Redesigning a minibinder for an NYN domain-containing protein

Our target is an NYN domain-containing protein from a Bacillota bacterium.

Target sequence: MRVGRTMWLIDAAYLFNAQESAGTEYNFDYLKLRFWLERNGPIDDAWYLNSTQSPPSEDQSGFHAWLQTPVPVGPGLNVSLYKLKQRDFECPHCARKFSLQMQKGVDVGLATLIVRRADQNQYDNLILSSGDGDLKDALTHAGKVCHKRIELCVFRWGISPDLLSLADKVYWIDDFSAHVEK

Starting minibinder: QPYYRIEADEDAMEAMRQGRFTEDELFDELLRAVAEDNADGRVSDYQRAMIRNSVRYFFRHLV

Here is the predicted structure of the unmutated complex.
């Protein structure tokens, strides 16, 4: 059972990509996942960080509105949206052209929330849903310098060993995927 | 929405539909593009996994 205030931080793109670990075409439900995590104590603050086209489609806007719908009707997430960075490229040996829309700013946003809010004593427990090992220094600061409890809520795919080594607890979504399926 | 969202011009789309430009070739191009965008010129294991998944997603929905 977690003691104190809990902040849940979500790298939406990580979870979208990693959820296939639980099966082809598997999609989890954010509300069910929140309730599963809350079996171990309430989540006081939850942040969904993602990138989107500007403007978002009607379907994306509807989904974001549902995400922000308060518990218990919706998952009660604070939605932070970043603009995609577009990069054009072509094969050096052919005229084929591609554009790549890359997530930009989500990692900085996650790291900033982790460190700044730890320093401001705004949480006691962190649940992180990201596999990006580049967050290791932020987690080290929150856990070892600010003495916050570090938990991960991830799939068994795309998770850096550096993050695992820093976690006090890991919720492997693969282990309870049937309970949180859409 | 995959981690890396790929858009291709019509010539590239047609080449891929016909098998003249493969999933592995696109993966290699994205590896190069992401490496060039990174300060150290390298692609982390995390980024590599995300590129592979994103390319697979793109090809799955190409048909």
């Amino acid at each position: 059972m977690r003691v104190g205030r809990t902040m849940w931080l979500i790298d939406a793109a990580y979870l979208f990509n990693a959820q296939e670990s639980a099966g082809t075409e598997y999609n989890f439900d954010y509300l069910k996942l929140r309730f599963w995590l809350e079996r171990n104590g309430p989540i006081d603050d939850a942040w969904y960080l993602n990138s989107t086209q500007s403007p978002p489609s009607e379907d994306q806007s509807g989904f974001h509105a549902w995400l922000q719908t308060p518990v218990p009707v919706g998952p009660g997430l604070n939605v932070s949206l970043y603009k995609l960075k577009q990069r054009d490229f072509e094969c050096p040996h052919c005229a084929r052209k591609f554009s790549l829309q890359m997530q930009k700013g989500v990692d900085v946003g996650l790291a900033t929330l982790i460190v700044r809010r730890a320093d401001q004593n705004q949480y006691d427990n962190l649940i992180l849903s990201s596999g990006d090992g580049d967050l290791k220094d932020a987690l080290t600061h929150a856990g070892k310098v600010c003495h916050k409890r570090i938990e991960l809520c991830v799939f068994r795919w795309g998770i850096s060993p550096d993050l695992l080594s820093l976690a006090d607890k890991v919720y492997w979504i693969d282990d309870f995927s049937a309970h949180v399926e859409k | 929405q995959p981690y890396y969202r790929i858009e291709a011009d019509e010539d590239a789309m047609e080449a891929m539909r016909q098998g003249r430009f493969t999933e592995d070739e696109l993966f290699d191009e994205l590896l190069r593009a992401v490496a060039e965008d990174n300060a150290d010129g390298r692609v982390s294991d995390y980024q590599r996994a995300m590129i592979r998944n994103s390319v697979r997603y793109f090809f799955r929905h190409l048909v």

The structures and outcomes here are all model predictions, and none has been tested by experiment.

We begin by swapping Phe21 to Ser in the binder, where this loop residue packs against the target's Arg96 and Phe98. The change decreases predicted affinity relative to the parent sequence, meaning our best so far, and we discard it. Serine only grazes the target's Cys94, and is probably too small and polar to cover Phe98.

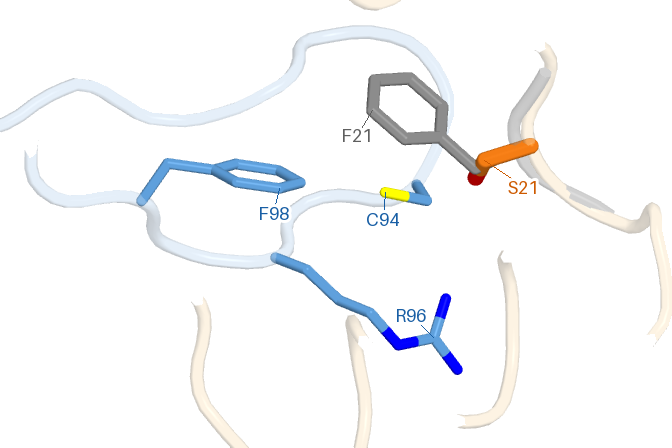
Phe21 to Ser, with the old side chain in gray, the new one in orange, and target residues Cys94, Arg96 and Phe98 in blue. The close-ups each come from a single predicted structure, whose polar contacts are dashed; the discussion ignores those that don't recur across predictions.

Next is Asp37 to Ser, in the binder's second helix. The aspartate forms a salt bridge with the target's Lys85 and rests against Met102. By the model's reckoning, the variant binds about as well as the parent sequence, which stays. Serine loses the bridge and just brushes the target's Arg87 and Met102, suggesting that this charge pair contributes little.

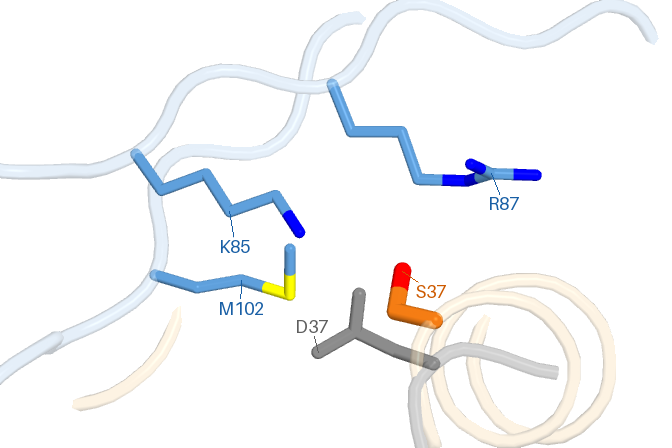
Asp37 to Ser, beside target Lys85, Arg87 and Met102.

Binder loop residue Asp9 lies against the target's Lys97, and their backbones share a hydrogen bond. Swapping Asp9 to Ile makes the binder less sticky in the prediction, so aspartate stays. The backbone bond survives, but the packing goes. An acidic group plausibly suits the neighboring lysine better than a branched hydrocarbon does.

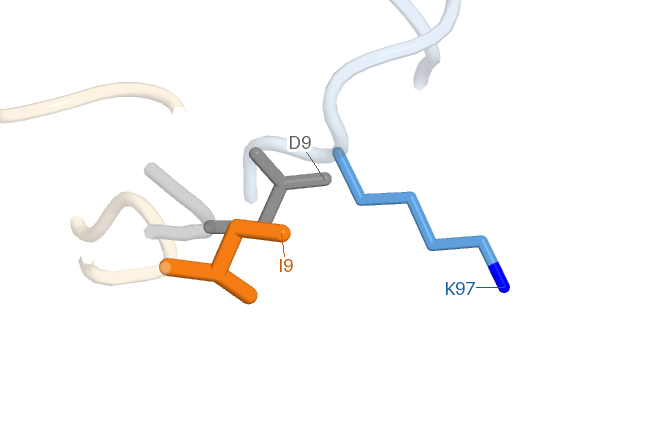
Asp9 to Ile, beside target Lys97.

Now take Glu7 to Asp, on the binder's strand. The glutamate hydrogen-bonds to the target's Ser99 through both backbone and side chain. Predicted binding is essentially unchanged, and we keep the parent sequence. The shorter aspartate retains only the backbone bond, so the side-chain bond looks dispensable.

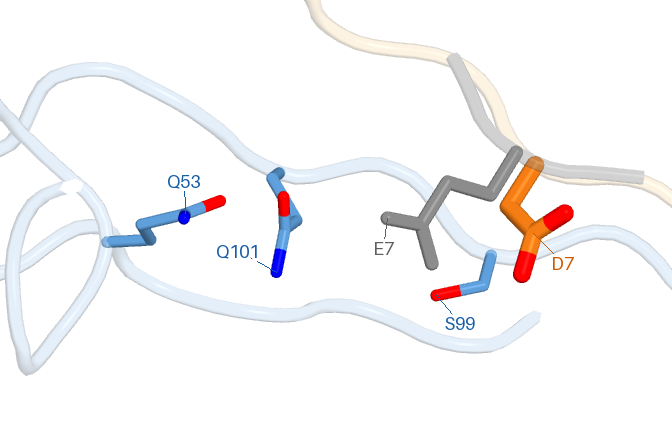
Glu7 to Asp, near target Gln53, Ser99 and Gln101.

In the binder's third helix, we swap Met50 to Glu. The methionine nestles against the target's Tyr14, Asn17 and Trp157. This change sharply decreases predicted affinity and is dropped. The model cannot place the binder reliably, so we have no new contacts to inspect. A likely cause is the cost of burying a charge against two aromatic rings.

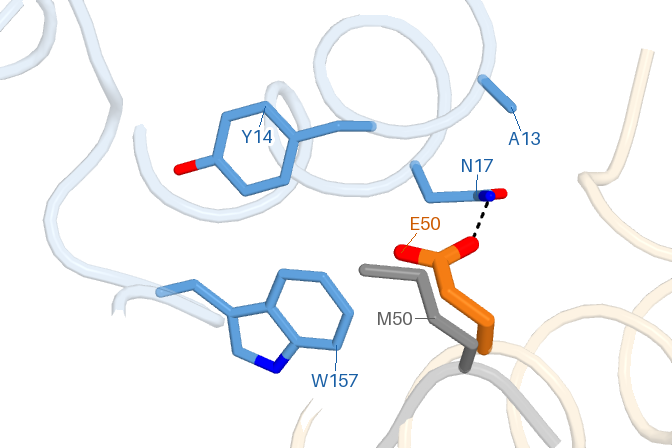
Met50 to Glu, with target Ala13, Tyr14, Asn17 and Trp157.

Farther along that helix comes Tyr57 to Arg, where the tyrosine leans on the target's Phe16. The model rates this design a stronger binder, and it becomes the parent sequence. Arginine keeps the Phe16 contact and adds a salt bridge to the target's Glu20. Its long stem and charged tip seem well matched to a ring with an acid nearby. Other contacts shift too, with binder Pro2 settling against target Phe16, so the bridge may not be the whole explanation.

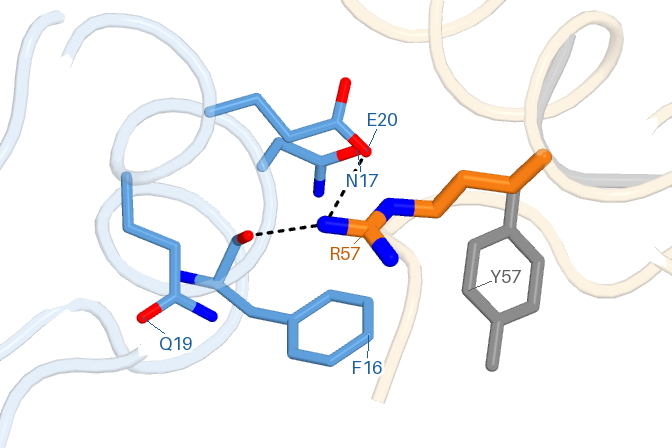
Tyr57 to Arg, with target Phe16, Asn17, Gln19 and Glu20.

Back on the binder's strand, we try Glu7 to Lys. In the current parent sequence, the glutamate holds the target's Ser99 only through the backbone. The swap leaves the binder about as sticky in the model, and we do not adopt it. Lysine keeps that bond. Since both shortening and charge reversal are tolerated, the backbone appears to be what matters here.

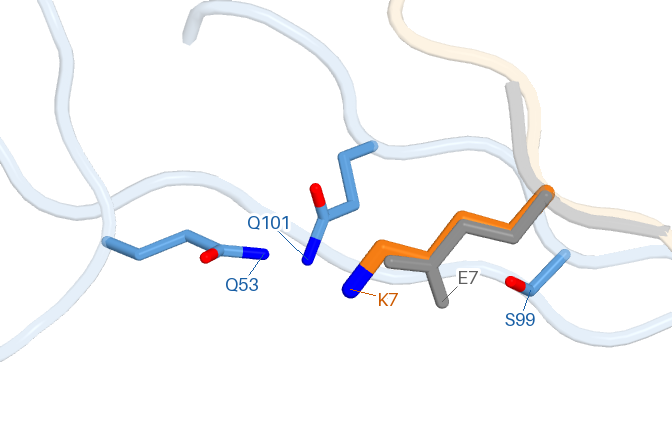
Glu7 to Lys, near target Gln53, Ser99 and Gln101.

Consider Met50 to Leu, again replacing the binder methionine that touches the target's Tyr14, Asn17 and Trp157. Predicted binding deteriorates, so methionine remains. Leucine reaches Asn17 and Trp157 but misses Tyr14, and binder Asp9 also loosens its hold on target Lys97. Taken with the glutamate result, this suggests that the site needs both nonpolar character and methionine's flexible reach.

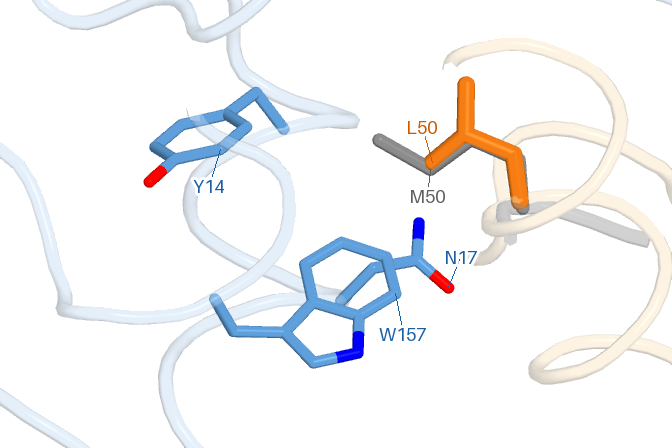
Met50 to Leu, with target Tyr14, Asn17 and Trp157.

At the binder's N-terminus we swap Gln1 to Gly. The glutamine makes only glancing contact with the target's Ala13, Phe16, Asn50 and Gln60. The change increases predicted affinity, and we carry it forward. Glycine's contacts are just as faint and do not explain the gain. Perhaps removing the side chain lets the terminus settle more easily.

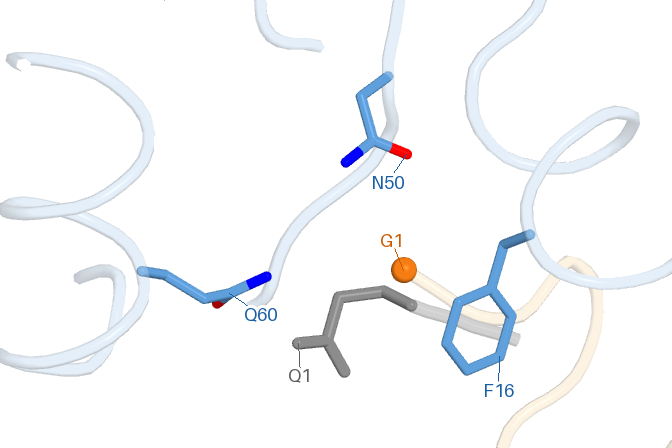
Gln1 to Gly, near target Phe16, Asn50 and Gln60.

In the binder's second helix, Leu26 packs against the target's Phe98, and we swap Leu26 to Tyr. By the model's estimate, this is a weaker binder, and we set it aside. Tyrosine still touches Phe98, but binder Asp9 loses contacts with target Lys97, and binder Ala15 leaves target Arg96. The larger ring may be nudging neighboring parts of the binder out of place.

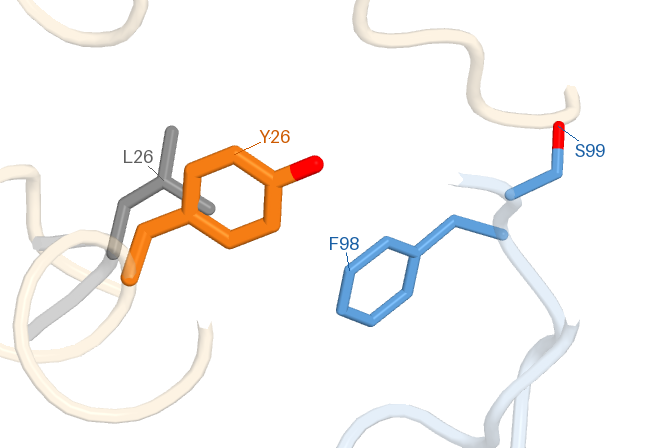
Leu26 to Tyr, beside target Phe98 and Ser99.

We return to the binder's loop for Phe21 to Trp. The phenylalanine now sits against the target's Cys91 and Phe98. The swap makes the binder no more or less sticky in the prediction, so phenylalanine stays. Tryptophan keeps both contacts, while binder Ala8 and Ala12 come away from Phe98. A large nonpolar side chain seems to serve here, with no net return on extra bulk.

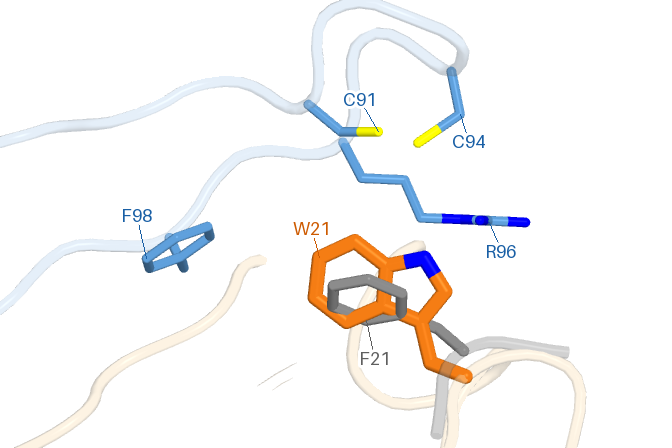
Phe21 to Trp, with target Cys91, Cys94, Arg96 and Phe98.

The next design swaps Ala33 to Val in the binder's second helix, where alanine now scarcely reaches the target's Arg87 and Leu100. Predicted binding improves, giving us a new parent sequence. Valine packs against the target's Arg87 and Phe89, and its added methyl groups probably fill space that alanine leaves open.

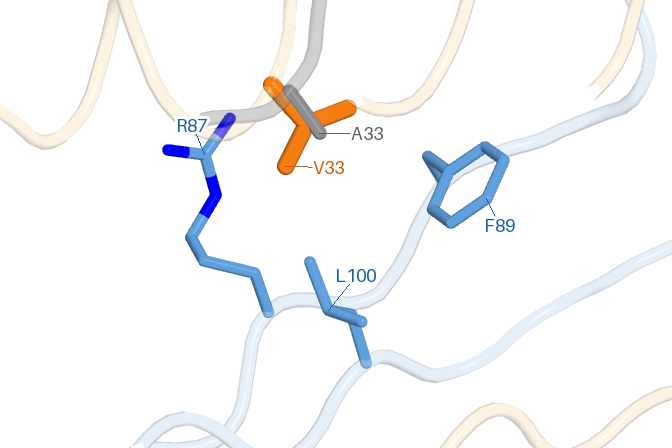
Ala33 to Val, with target Arg87, Phe89 and Leu100.

On the binder's strand, we swap Arg5 to Ile. The arginine lies against the target's Gln101, with a hydrogen bond between their backbones. The change raises predicted affinity, and we keep it. Isoleucine preserves the backbone bond and packs against the target's Gln53. Elsewhere, binder Gly1 gains a hydrogen bond to target Asn50, and binder Glu29 meets target Cys91. Beta-branched residues favor strands, so isoleucine may help steady this pairing.

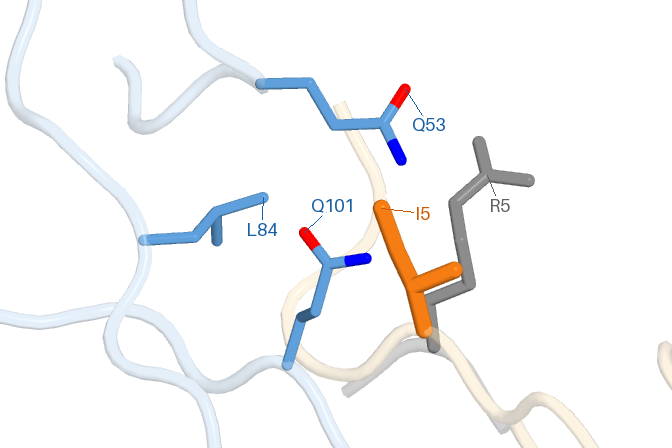
Arg5 to Ile, with target Gln53, Leu84 and Gln101.

Now comes Phe21 to Met, with the binder's phenylalanine currently touching the target's Cys94 and Phe98. The model judges the variant about as good as the parent sequence, which we retain. Methionine packs only against Phe98. Alongside serine and tryptophan, it suggests that nonpolar cover for Phe98 matters more than having a ring.

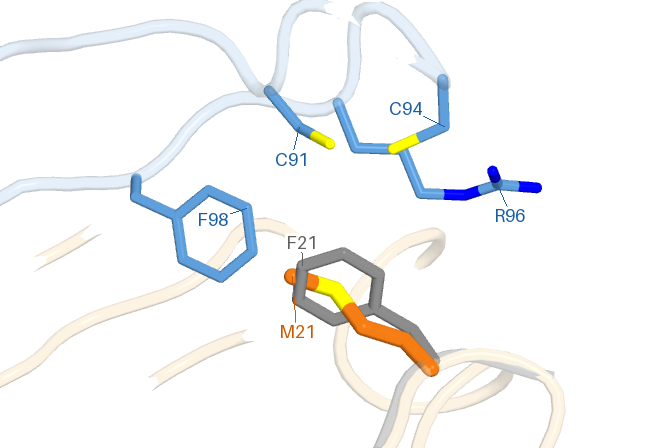
Phe21 to Met, with target Cys91, Cys94, Arg96 and Phe98.

In the binder's second helix, we try Leu30 to Phe. The leucine contacts the target's Phe89 and Leu100. This swap leaves the binder less sticky by prediction, and is not kept. Phenylalanine holds on to Leu100 but loses Phe89, and binder Ile5 slips off target Gln53. The rigid ring probably fits this space less well than leucine does.

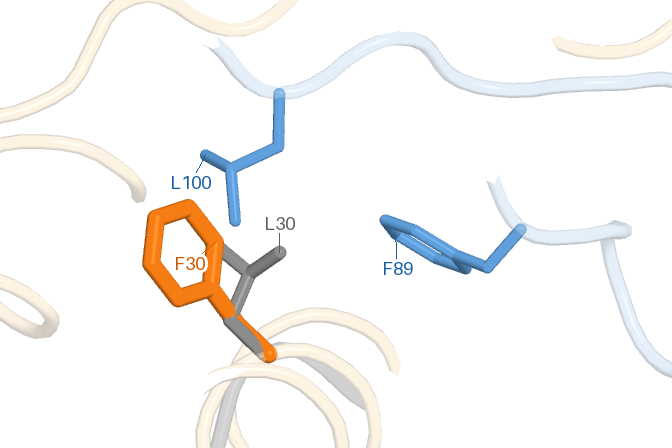
Leu30 to Phe, beside target Phe89 and Leu100.

In the binder's third helix, Ala49 rests on the target's Trp157, and we swap Ala49 to Met. Predicted binding stays about level, so alanine remains. Methionine touches Trp157 and extends to the target's Gly158, while binder Glu29 loses contact with target Cys91. There seems to be room for a longer side chain, but little to gain from it.

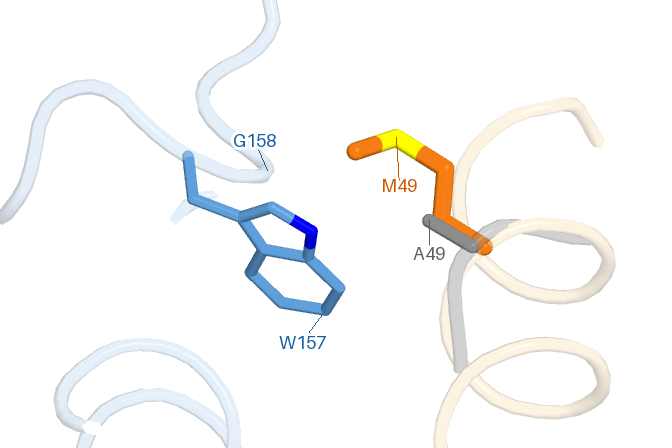
Ala49 to Met, beside target Trp157 and Gly158.

The best design overall combines Tyr57 to Arg, Gln1 to Gly, Ala33 to Val and Arg5 to Ile. It is predicted to bind far better than the starting minibinder, and the model is confident about its interface.

Final minibinder: GPYYIIEADEDAMEAMRQGRFTEDELFDELLRVVAEDNADGRVSDYQRAMIRNSVRRFFRHLV

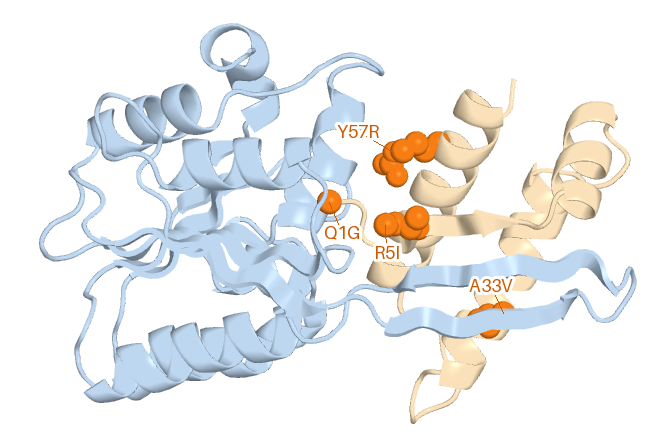
The final complex, with the target in pale blue, the binder in pale orange, and the changed side chains as orange spheres.

So what does this target want? The predictions favor a binder whose backbone pairs with the target's Lys97, Ser99, Gln101 and Gln103. Along that stretch of the binder, they prefer glycine at position 1, isoleucine at 5 and aspartate at 9, while position 7 accepts either charge. Over the target's Phe89, Phe98 and Leu100, they favor fitted nonpolar side chains: a large one at binder position 21, leucines at 26 and 30, and valine at 33.

On the binder's third helix, the predictions favor methionine at 50, against the target's Tyr14 and Trp157, and arginine at 57, spanning the target's Phe16 and Glu20. The salt bridge from binder position 37 looks optional, as does extra bulk at 49. The swaps they advise against are serine at 21, isoleucine at 9, aromatic rings at 26 or 30, and leucine or, above all, glutamate at 50.